Client: The target is tRNA pseudouridine synthase A from Bacteroidota: MERYFIYISFKGTMYHGWQIQPESVTIQKVLDDTLSTILKEKISTTGAGRTDAGVHAKMFCAHFDCAFIDADRNKTIIKKLNGLLPNDISVLSLIKVKPDAHARFSAVSRTYKYYISKSKNPFNYDSSWYFHKNLNVEKMNQACNILVGHNDFTSFSRLHTNVKNNLCRIYYAAWEETGEELVFTIKANRFLRNMVRAIVGTMIEAGIGKIDIAEFERIILSKDRGLAGQSAPSKGLFLTDIEYPEKIFIRP

The starting minibinder is: KSTAEKIAEKMKDMNEEEARDFMEEYLLYEQYARKQAEIMGVDEEEMLKIFHKIMDDEKLMEKLMELASEGNREKLNKLFEEVQAQ

Computed backbone of the complex, before any changes:
Amino acid sequence: MERYFIYISFKGTMYHGWQIQPESVTIQKVLDDTLSTILKEKISTTGAGRTDAGVHAKMFCAHFDCAFIDADRNKTIIKKLNGLLPNDISVLSLIKVKPDAHARFSAVSRTYKYYISKSKNPFNYDSSWYFHKNLNVEKMNQACNILVGHNDFTSFSRLHTNVKNNLCRIYYAAWEETGEELVFTIKANRFLRNMVRAIVGTMIEAGIGKIDIAEFERIILSKDRGLAGQSAPSKGLFLTDIEYPEKIFIRP
Amino acid sequence: KSTAEKIAEKMKDMNEEEARDFMEEYLLYEQYARKQAEIMGVDEEEMLKIFHKIMDDEKLMEKLMELASEGNREKLNKLFEEVQAQ
């Protein structure tokens, strides 16, 4: 058996996240069933991580094991997968990897973007958060500068983790204003469950002047999950990139 | 204590969602351990013992994650051998 990475894109609106769970429609379940049908063998994928219900991915990665797929069959398989998958899930590529490559454990970094609309827009309401109050983007970027100076993100770990180690290395974080959109980008080696949405929610409080930058840093230093802001809506959050070491790929 | 008894003890204060998340995480590490044993040509049960030691030690867990993301086979094998020797 050989190991493959599969890269997909999806809108999460109609799904209860990536991970298979009882009595819910998930991305993993749909992908596993479609792969099994096309490849004519039982396929079980392992994803790069969990995604919250309603969160989107411009790029998400999973691995699976199956019989060898030569280069000529690769493009045909992708075409067939995209022909059978629902409109909100797309296969981007299928790549052979080393036997010990792992979609979650081999990842070097993840990048998320969060989209806020400054005006009500009926064409993006399901992929951005309409926020009607004025936001001080300069203060929110000052909060980003505070954020990258820390590594213990217990204050943004939402209740569902018994993780003793809440350490994450944030490589960069920034807000960019473009027309009617405000876009947050954050890249780190790992993220805690719900962490990005909690960070965005807390930065919104800084952006409306509810907390100042000293308070924002005090929240981080408190390691108190209860002091972080309300988590931002999942519909604005996109996983946009997952980085892997080039040496795990077996390219034709 | 058996592996099942250790797992049950860790889970006793968890709600249903927390318990499901814990078991999913544990099974991912077990799957990874079995693949490591296959690649190294060693006994699966011995590799699982190594991984249980790693999972119980925060510093070893951080080292495992670092080496896994580097993709360095030699360093990973060395880590497993050092943990086994303890």
């Amino acid at each position: 058996m050989e190991r493959y990475f599969i890269y997909i894109s999806f809108k999460g609106t109609m799904y209860h996240g990536w991970q298979i769970q009882p009595e819910s429609v998930t991305i993993q379940k749909v992908l596993d069933d479609t792969l099994s049908t096309i490849l004519k063998e039982k396929i079980s994928t392992t994803g790069a991580g969990r995604t919250d219900a309603g969160v989107h991915a411009k790029m998400f990665c999973a691995h699976f094991d199956c019989a060898f797929i030569d280069a000529d069959r690769n493009k045909t398989i992708i075409k067939k997968l995209n022909g059978l998958l629902p409109n909100d899930i797309s296969v981007l590529s299928l790549i052979k990897v080393k036997p010990d490559a792992h979609a979650r454990f081999s990842a070097v970094s993840r990048t998320y973007k969060y989209y806020i609309s400054k005006s009500k827009n009926p064409f993006n309401y399901d992929s951005s958060w309409y926020f009607h109050k004025n936001l001080n983007v300069e203060k929110m970027n000052q909060a980003c500068n505070i954020l990258v100076g820390h590594n213990d993100f217990t204050s943004f770990s939402r209740l569902h983790t018994n993780v003793k180690n809440n350490l994450c290395r944030i490589y960069y974080a920034a807000w960019e204003e473009t027309g009617e959109e405000l876009v947050f980008t954050i890249k780190a080696n790992r993220f805690l469950r719900n962490m990005v949405r909690a960070i965005v929610g807390t930065m919104i409080e800084a952006g409306i002047g509810k907390i100042d930058i000293a308070e924002f840093e005090r929240i981080i230093l408190s390691k108190d999950r209860g002091l972080a802001g309300q988590s931002a809506p999942s519909k604005g959050l996109f996983l946009t990139d997952i980085e892997y070491p080039e040496k795990i790929f077996i390219r034709p | 204590k058996s592996t099942a008894e250790k797992i049950a003890e860790k889970m006793k204060d968890m709600n249903e969602e927390e318990a499901r998340d814990f078991m999913e995480e544990y099974l991912l590490y077990e799957q990874y351990a079995r693949k490591q044993a296959e690649i190294m040509g060693v006994d699966e049960e011995e590799m699982l013992k190594i991984f249980h030691k790693i999972m119980d030690d925060e510093k070893l867990m951080e080292k495992l994650m670092e080496l896994a993301s580097e993709g360095n086979r030699e360093k990973l094998n060395k880590l497993f051998e050092e943990v086994q020797a303890q």

Consultant: All structures and binding effects discussed here are computed, with none measured in a laboratory.

Client: What does F22Y do to the binder?

Consultant: The mutant is predicted to bind more tightly and becomes the incumbent. F22, on helix 2, has no persistent contact, whereas tyrosine lies against the target's N162 and V163. The binder's E25 and Y29 also reach V163. The added hydroxyl may suit this partly polar loop.

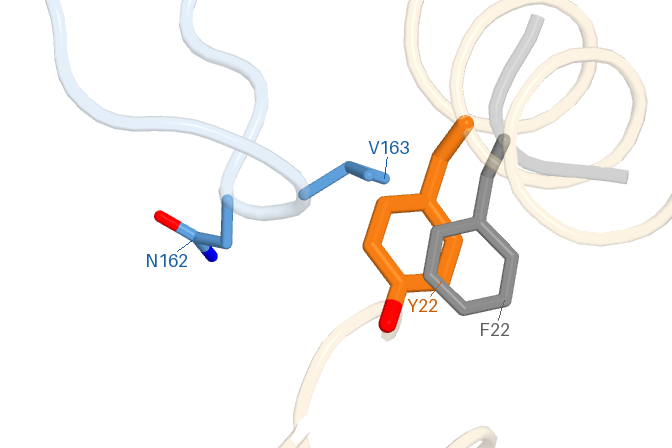
F22Y beside target N162 and V163, with the old side chain gray, the new one orange and target residues blue. These views use one predicted model apiece and draw its polar contacts as dashes; the text counts only contacts that most of the models share.

Client: What about R20Y/Y22F?

Consultant: Predicted affinity decreases sharply, so Y22 stays. The binder's new Y20 hydrogen-bonds to the backbone of target I20, but F22 gives up N162 and V163, and Y29 loses V163 too. Undoing the earlier gain probably contributes, though R20Y may carry its own cost.

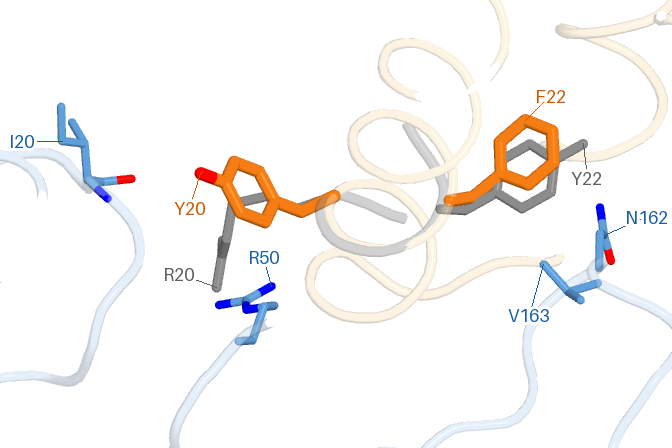
R20Y/Y22F with target I20, R50, N162 and V163.

Client: How does M14F/R73Y fare?

Consultant: It is expected to be a much weaker binder and is dropped. F14, in a loop, reaches the target's T161. On helix 5, Y73 trades a salt bridge with target D100 for a hydrogen bond and packing around K98 and D100. Meanwhile, the binder's L28 loses H102, R104 and F105, which may outweigh the new contacts.

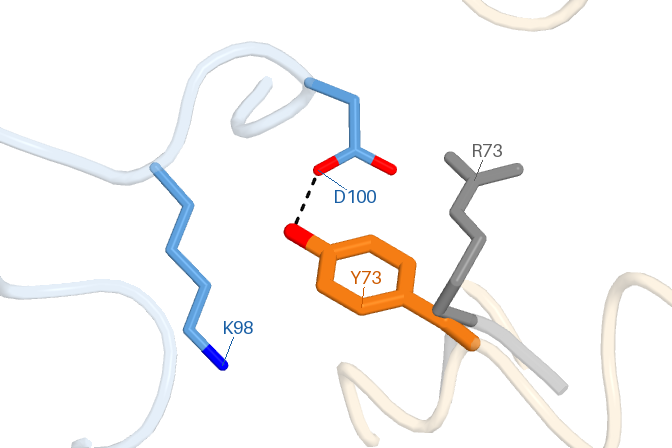
R73Y with target K98 and D100.

Client: And E24L?

Consultant: This substitution is computed to be unfavorable, and E24 remains. The glutamate on helix 2 forms a salt bridge with the target's R50. Leucine rests against target Q19 but cannot pair with a charge, and the binder's Y22 and Y29 lose contacts as well. An acid seems to suit this site better.

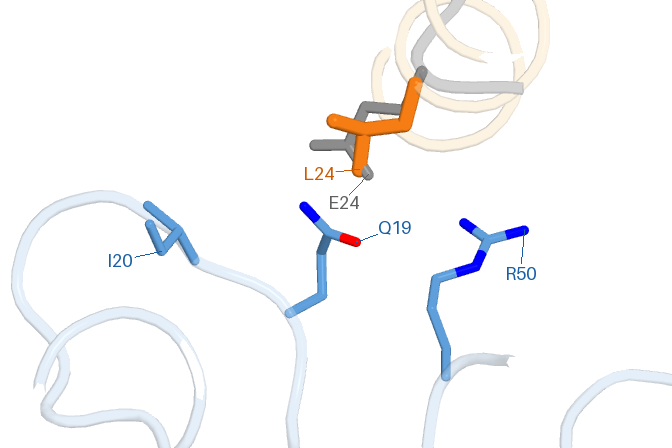
E24L with target Q19, I20 and R50.

Client: What happens with L28Q/Q31Y/R73I?

Consultant: The combination is predicted to be severely damaging and is discarded. In the incumbent, L28 sits against the target's H102, R104 and F105, Q31 grazes T46, and R73 pairs with D100. The mutant cannot be placed reliably, so its contacts are unknown. Making the hydrophobic position 28 polar is one plausible cause.

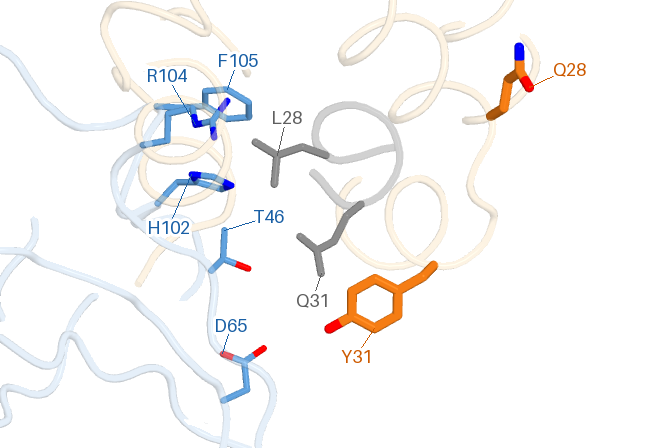
L28Q/Q31Y overlaid on the incumbent's pose, with target T46, D65, H102, R104 and F105.

Client: What is the result for M61Q/M65L/R73S?

Consultant: Predicted affinity increases, and all three substitutions carry forward. On helix 4, Q61 drops methionine's contact with target K164, while L65 keeps the packing on F105. S73 holds D100 by a hydrogen bond in place of the salt bridge. The binder's D21 now pairs with K164 and K10 reaches V163, although E25 and Y29 leave V163 and Y22 leaves N162. No single substitution can be credited.

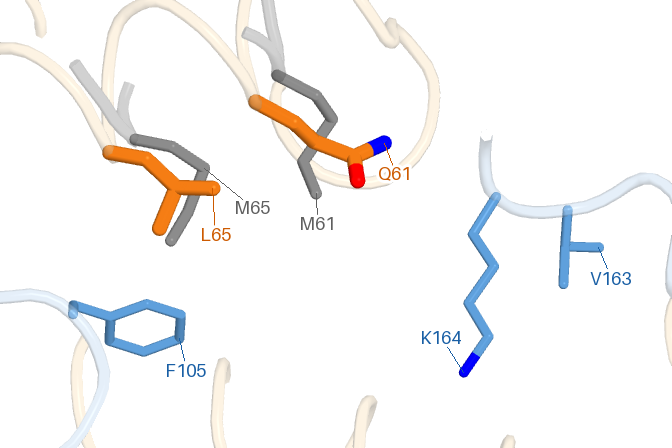
M61Q/M65L with target F105, V163 and K164.

Client: How about L64F/N72D?

Consultant: The pair is predicted to be advantageous and joins the incumbent. L64, on helix 4, has no stable contact, but phenylalanine reaches the target's F105, plausibly helping to bury that ring. In the binder's nearby loop, D72 only skims target K247, as asparagine does. The aromatic contact is the more visible explanation, but the acid could also help near a lysine.

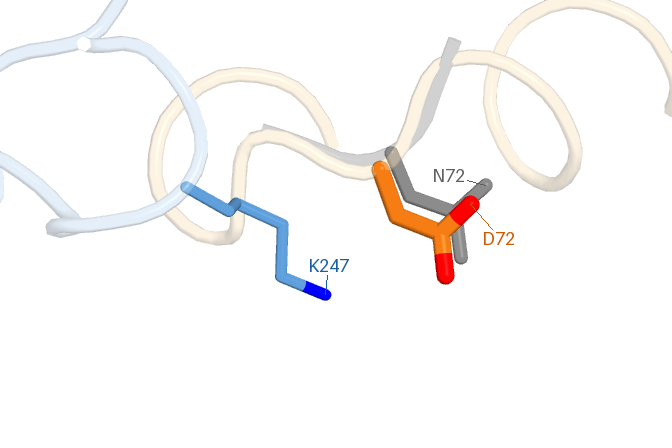
N72D with target K247.

Client: What does E17F/F64W do?

Consultant: This mutant is predicted to bind more weakly, so the incumbent stands. E17, on helix 2, forms salt bridges with the target's R158 and R193 and lies against L159. Phenylalanine keeps none of this. W64 still meets F105, which points toward the lost charge pairing, without clearing the bulkier tryptophan.

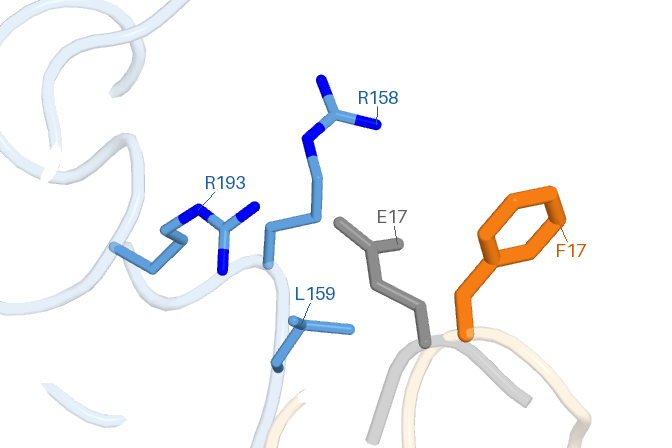
E17F with target R158, L159 and R193.

Client: And E18S/S73K?

Consultant: These substitutions are computed to be unfavorable, and neither is kept. E18 extends from helix 2 to the target's L159 and T161 and hydrogen-bonds to the H160 backbone. Serine, apparently too short, only brushes that loop. K73 hardly reaches D100 despite its complementary charge, so serine's hydrogen bond there is lost too.

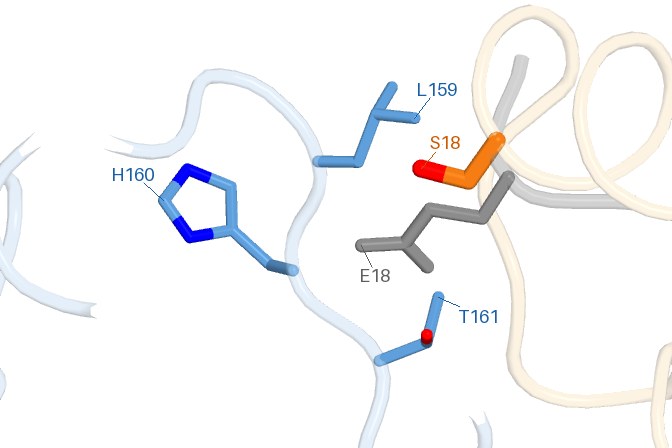
E18S with target L159, H160 and T161.

Client: What comes of L28W/F64V?

Consultant: Predicted affinity decreases steeply, and the mutant is set aside. Both original side chains touch the target's F105, with L28 also meeting H102 and R104. No dependable binding geometry emerges for the mutant. Tryptophan might crowd the patch and valine might fall short of it, but that is inference from size alone.

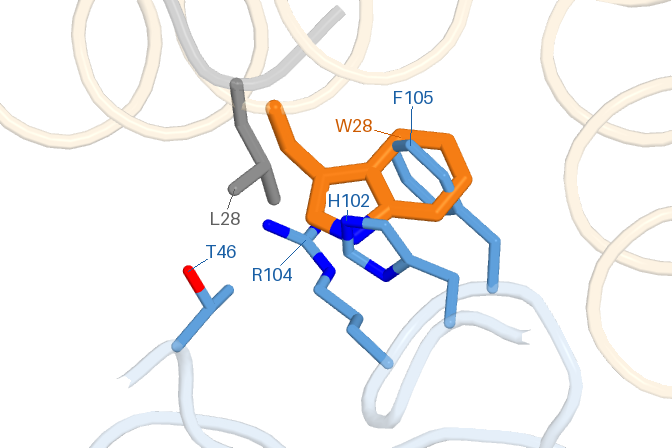
L28W overlaid on the incumbent's pose, with target T46, H102, R104 and F105.

Client: What about E38K?

Consultant: It is predicted to be tolerated, with little change, and the incumbent keeps E38. Neither side chain at this helix 2 position makes lasting contact with the target, which probably explains why reversing the charge matters so little.

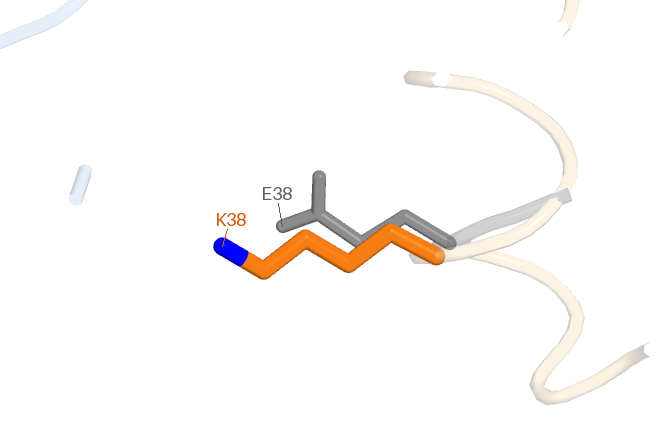
E38K, with no target residue near enough to draw.

Client: How does F64L/S69N/G71I fare?

Consultant: It is expected to be a far weaker binder and is not adopted. L64 loses the target's F105. N69, on helix 4, swaps packing on V108 for hydrogen bonds to the F105 and A107 backbone, and I71, replacing a loop glycine, meets K247 and I248. These gains evidently do not offset the costs, which may include the lost ring contact and the disappearance of the binder's K35 and S73 links to target D65 and D100.

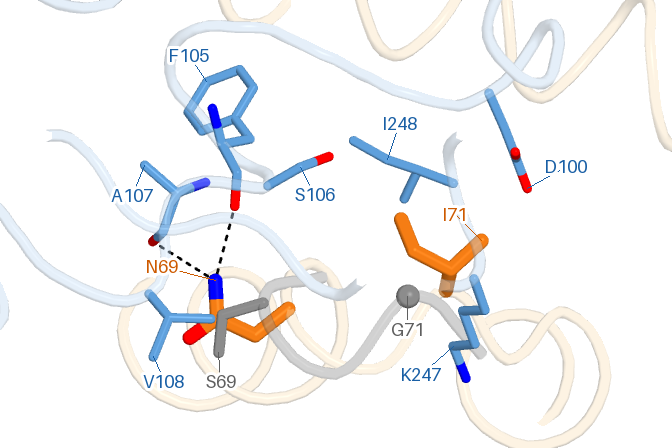
S69N/G71I with target D100, F105, S106, A107, V108, K247 and I248.

Client: What is the effect of I50V/E70Q?

Consultant: Predicted affinity is essentially unchanged, and the incumbent stays. Position 50, on helix 3, has no steady contact with either side chain. Position 70, on helix 4, only grazes the target's P245 and K247, charged or not. The binder's E25 gains a salt bridge to K164 without evident net benefit.

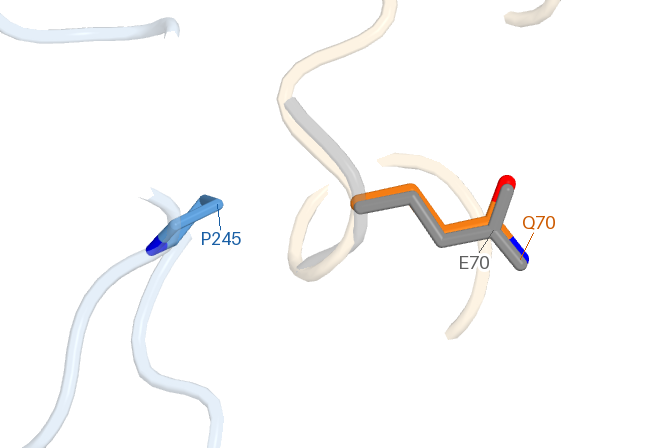
E70Q with target P245.

Client: And Q36Y/I39Q/A68G?

Consultant: The mutant is predicted to bind much more weakly and is dropped. On helix 2, Y36 loses a faint contact with target D100, and Q39 hydrogen-bonds to the P99 backbone but gives up isoleucine's packing on D100. G68 lacks the methyl group that rests on F105, and glycine may also loosen helix 4. The binder's K35 slips off R3 and P99 as well, so the cost may be shared.

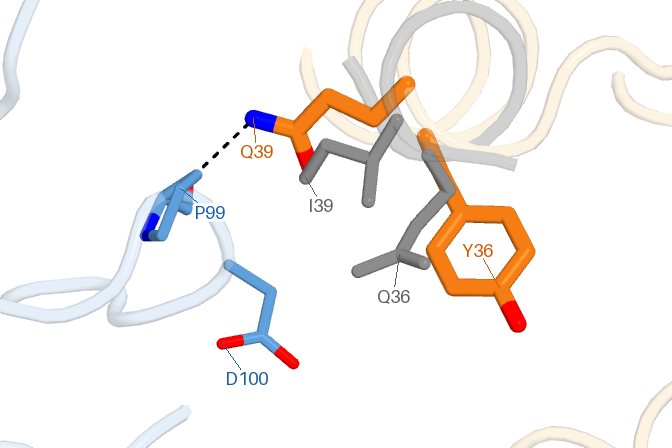
Q36Y/I39Q with target P99 and D100.

Client: What does Q36I do?

Consultant: It is computed to be unfavorable, so Q36 is retained. Both side chains scarcely touch the target's D100, and the local contacts do not explain the result. The binder shifts, however: K10 and M14 leave target V163 and E17 loses its salt bridge to R193, while D21 and E25 gain contacts.

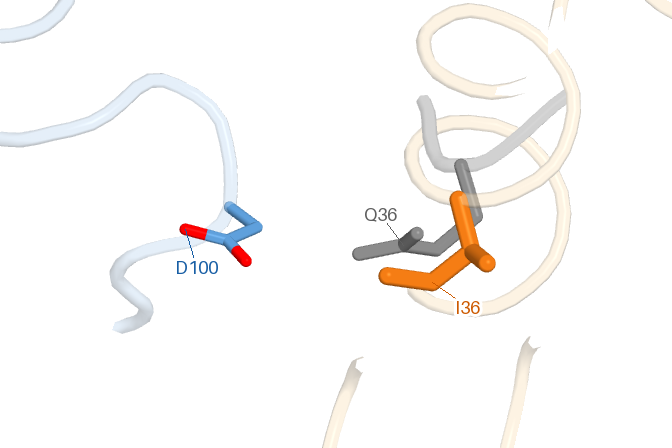
Q36I with target D100.

Client: Which design is best overall?

Consultant: The incumbent, carrying F22Y/M61Q/L64F/M65L/N72D/R73S, is expected to be a much stronger binder than the start, and its interface is modelled with confidence. Its sequence is: KSTAEKIAEKMKDMNEEEARDYMEEYLLYEQYARKQAEIMGVDEEEMLKIFHKIMDDEKLQEKFLELASEGDSEKLNKLFEEVQAQ

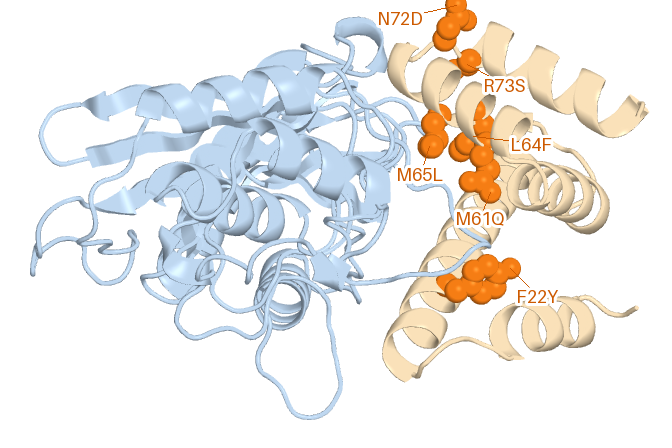
The final complex, with the target pale blue, the binder pale orange and side chains that differ from the start as orange spheres.

Client: What does this target want from a binder?

Consultant: The predictions favor a hydrophobic and aromatic cluster around the target's F105, supplied by binder L28, Y29, Y32, F64, L65 and A68. They also favor acids along helix 2: E17, D21, E24 and E25 pair with the target's R158, K164, R193, R50 and R104, while E18 reaches the H160 backbone. Tyrosine is preferred to phenylalanine at binder position 22, beside target V163. Around the target's P99 and D100, the best design uses hydrophobic I39 and a small hydrogen-bonding S73.

The predictions argue against replacing the acids at 17, 18 or 24 with uncharged residues, making 28 polar or bulky, moving away from phenylalanine at 64, or putting isoleucine at 36. Apart from those at 24 and 36, these warnings rest on combined substitutions. Peripheral positions 38, 50 and 70 appear permissive, and new contacts are not worth pursuing when they displace the established ones.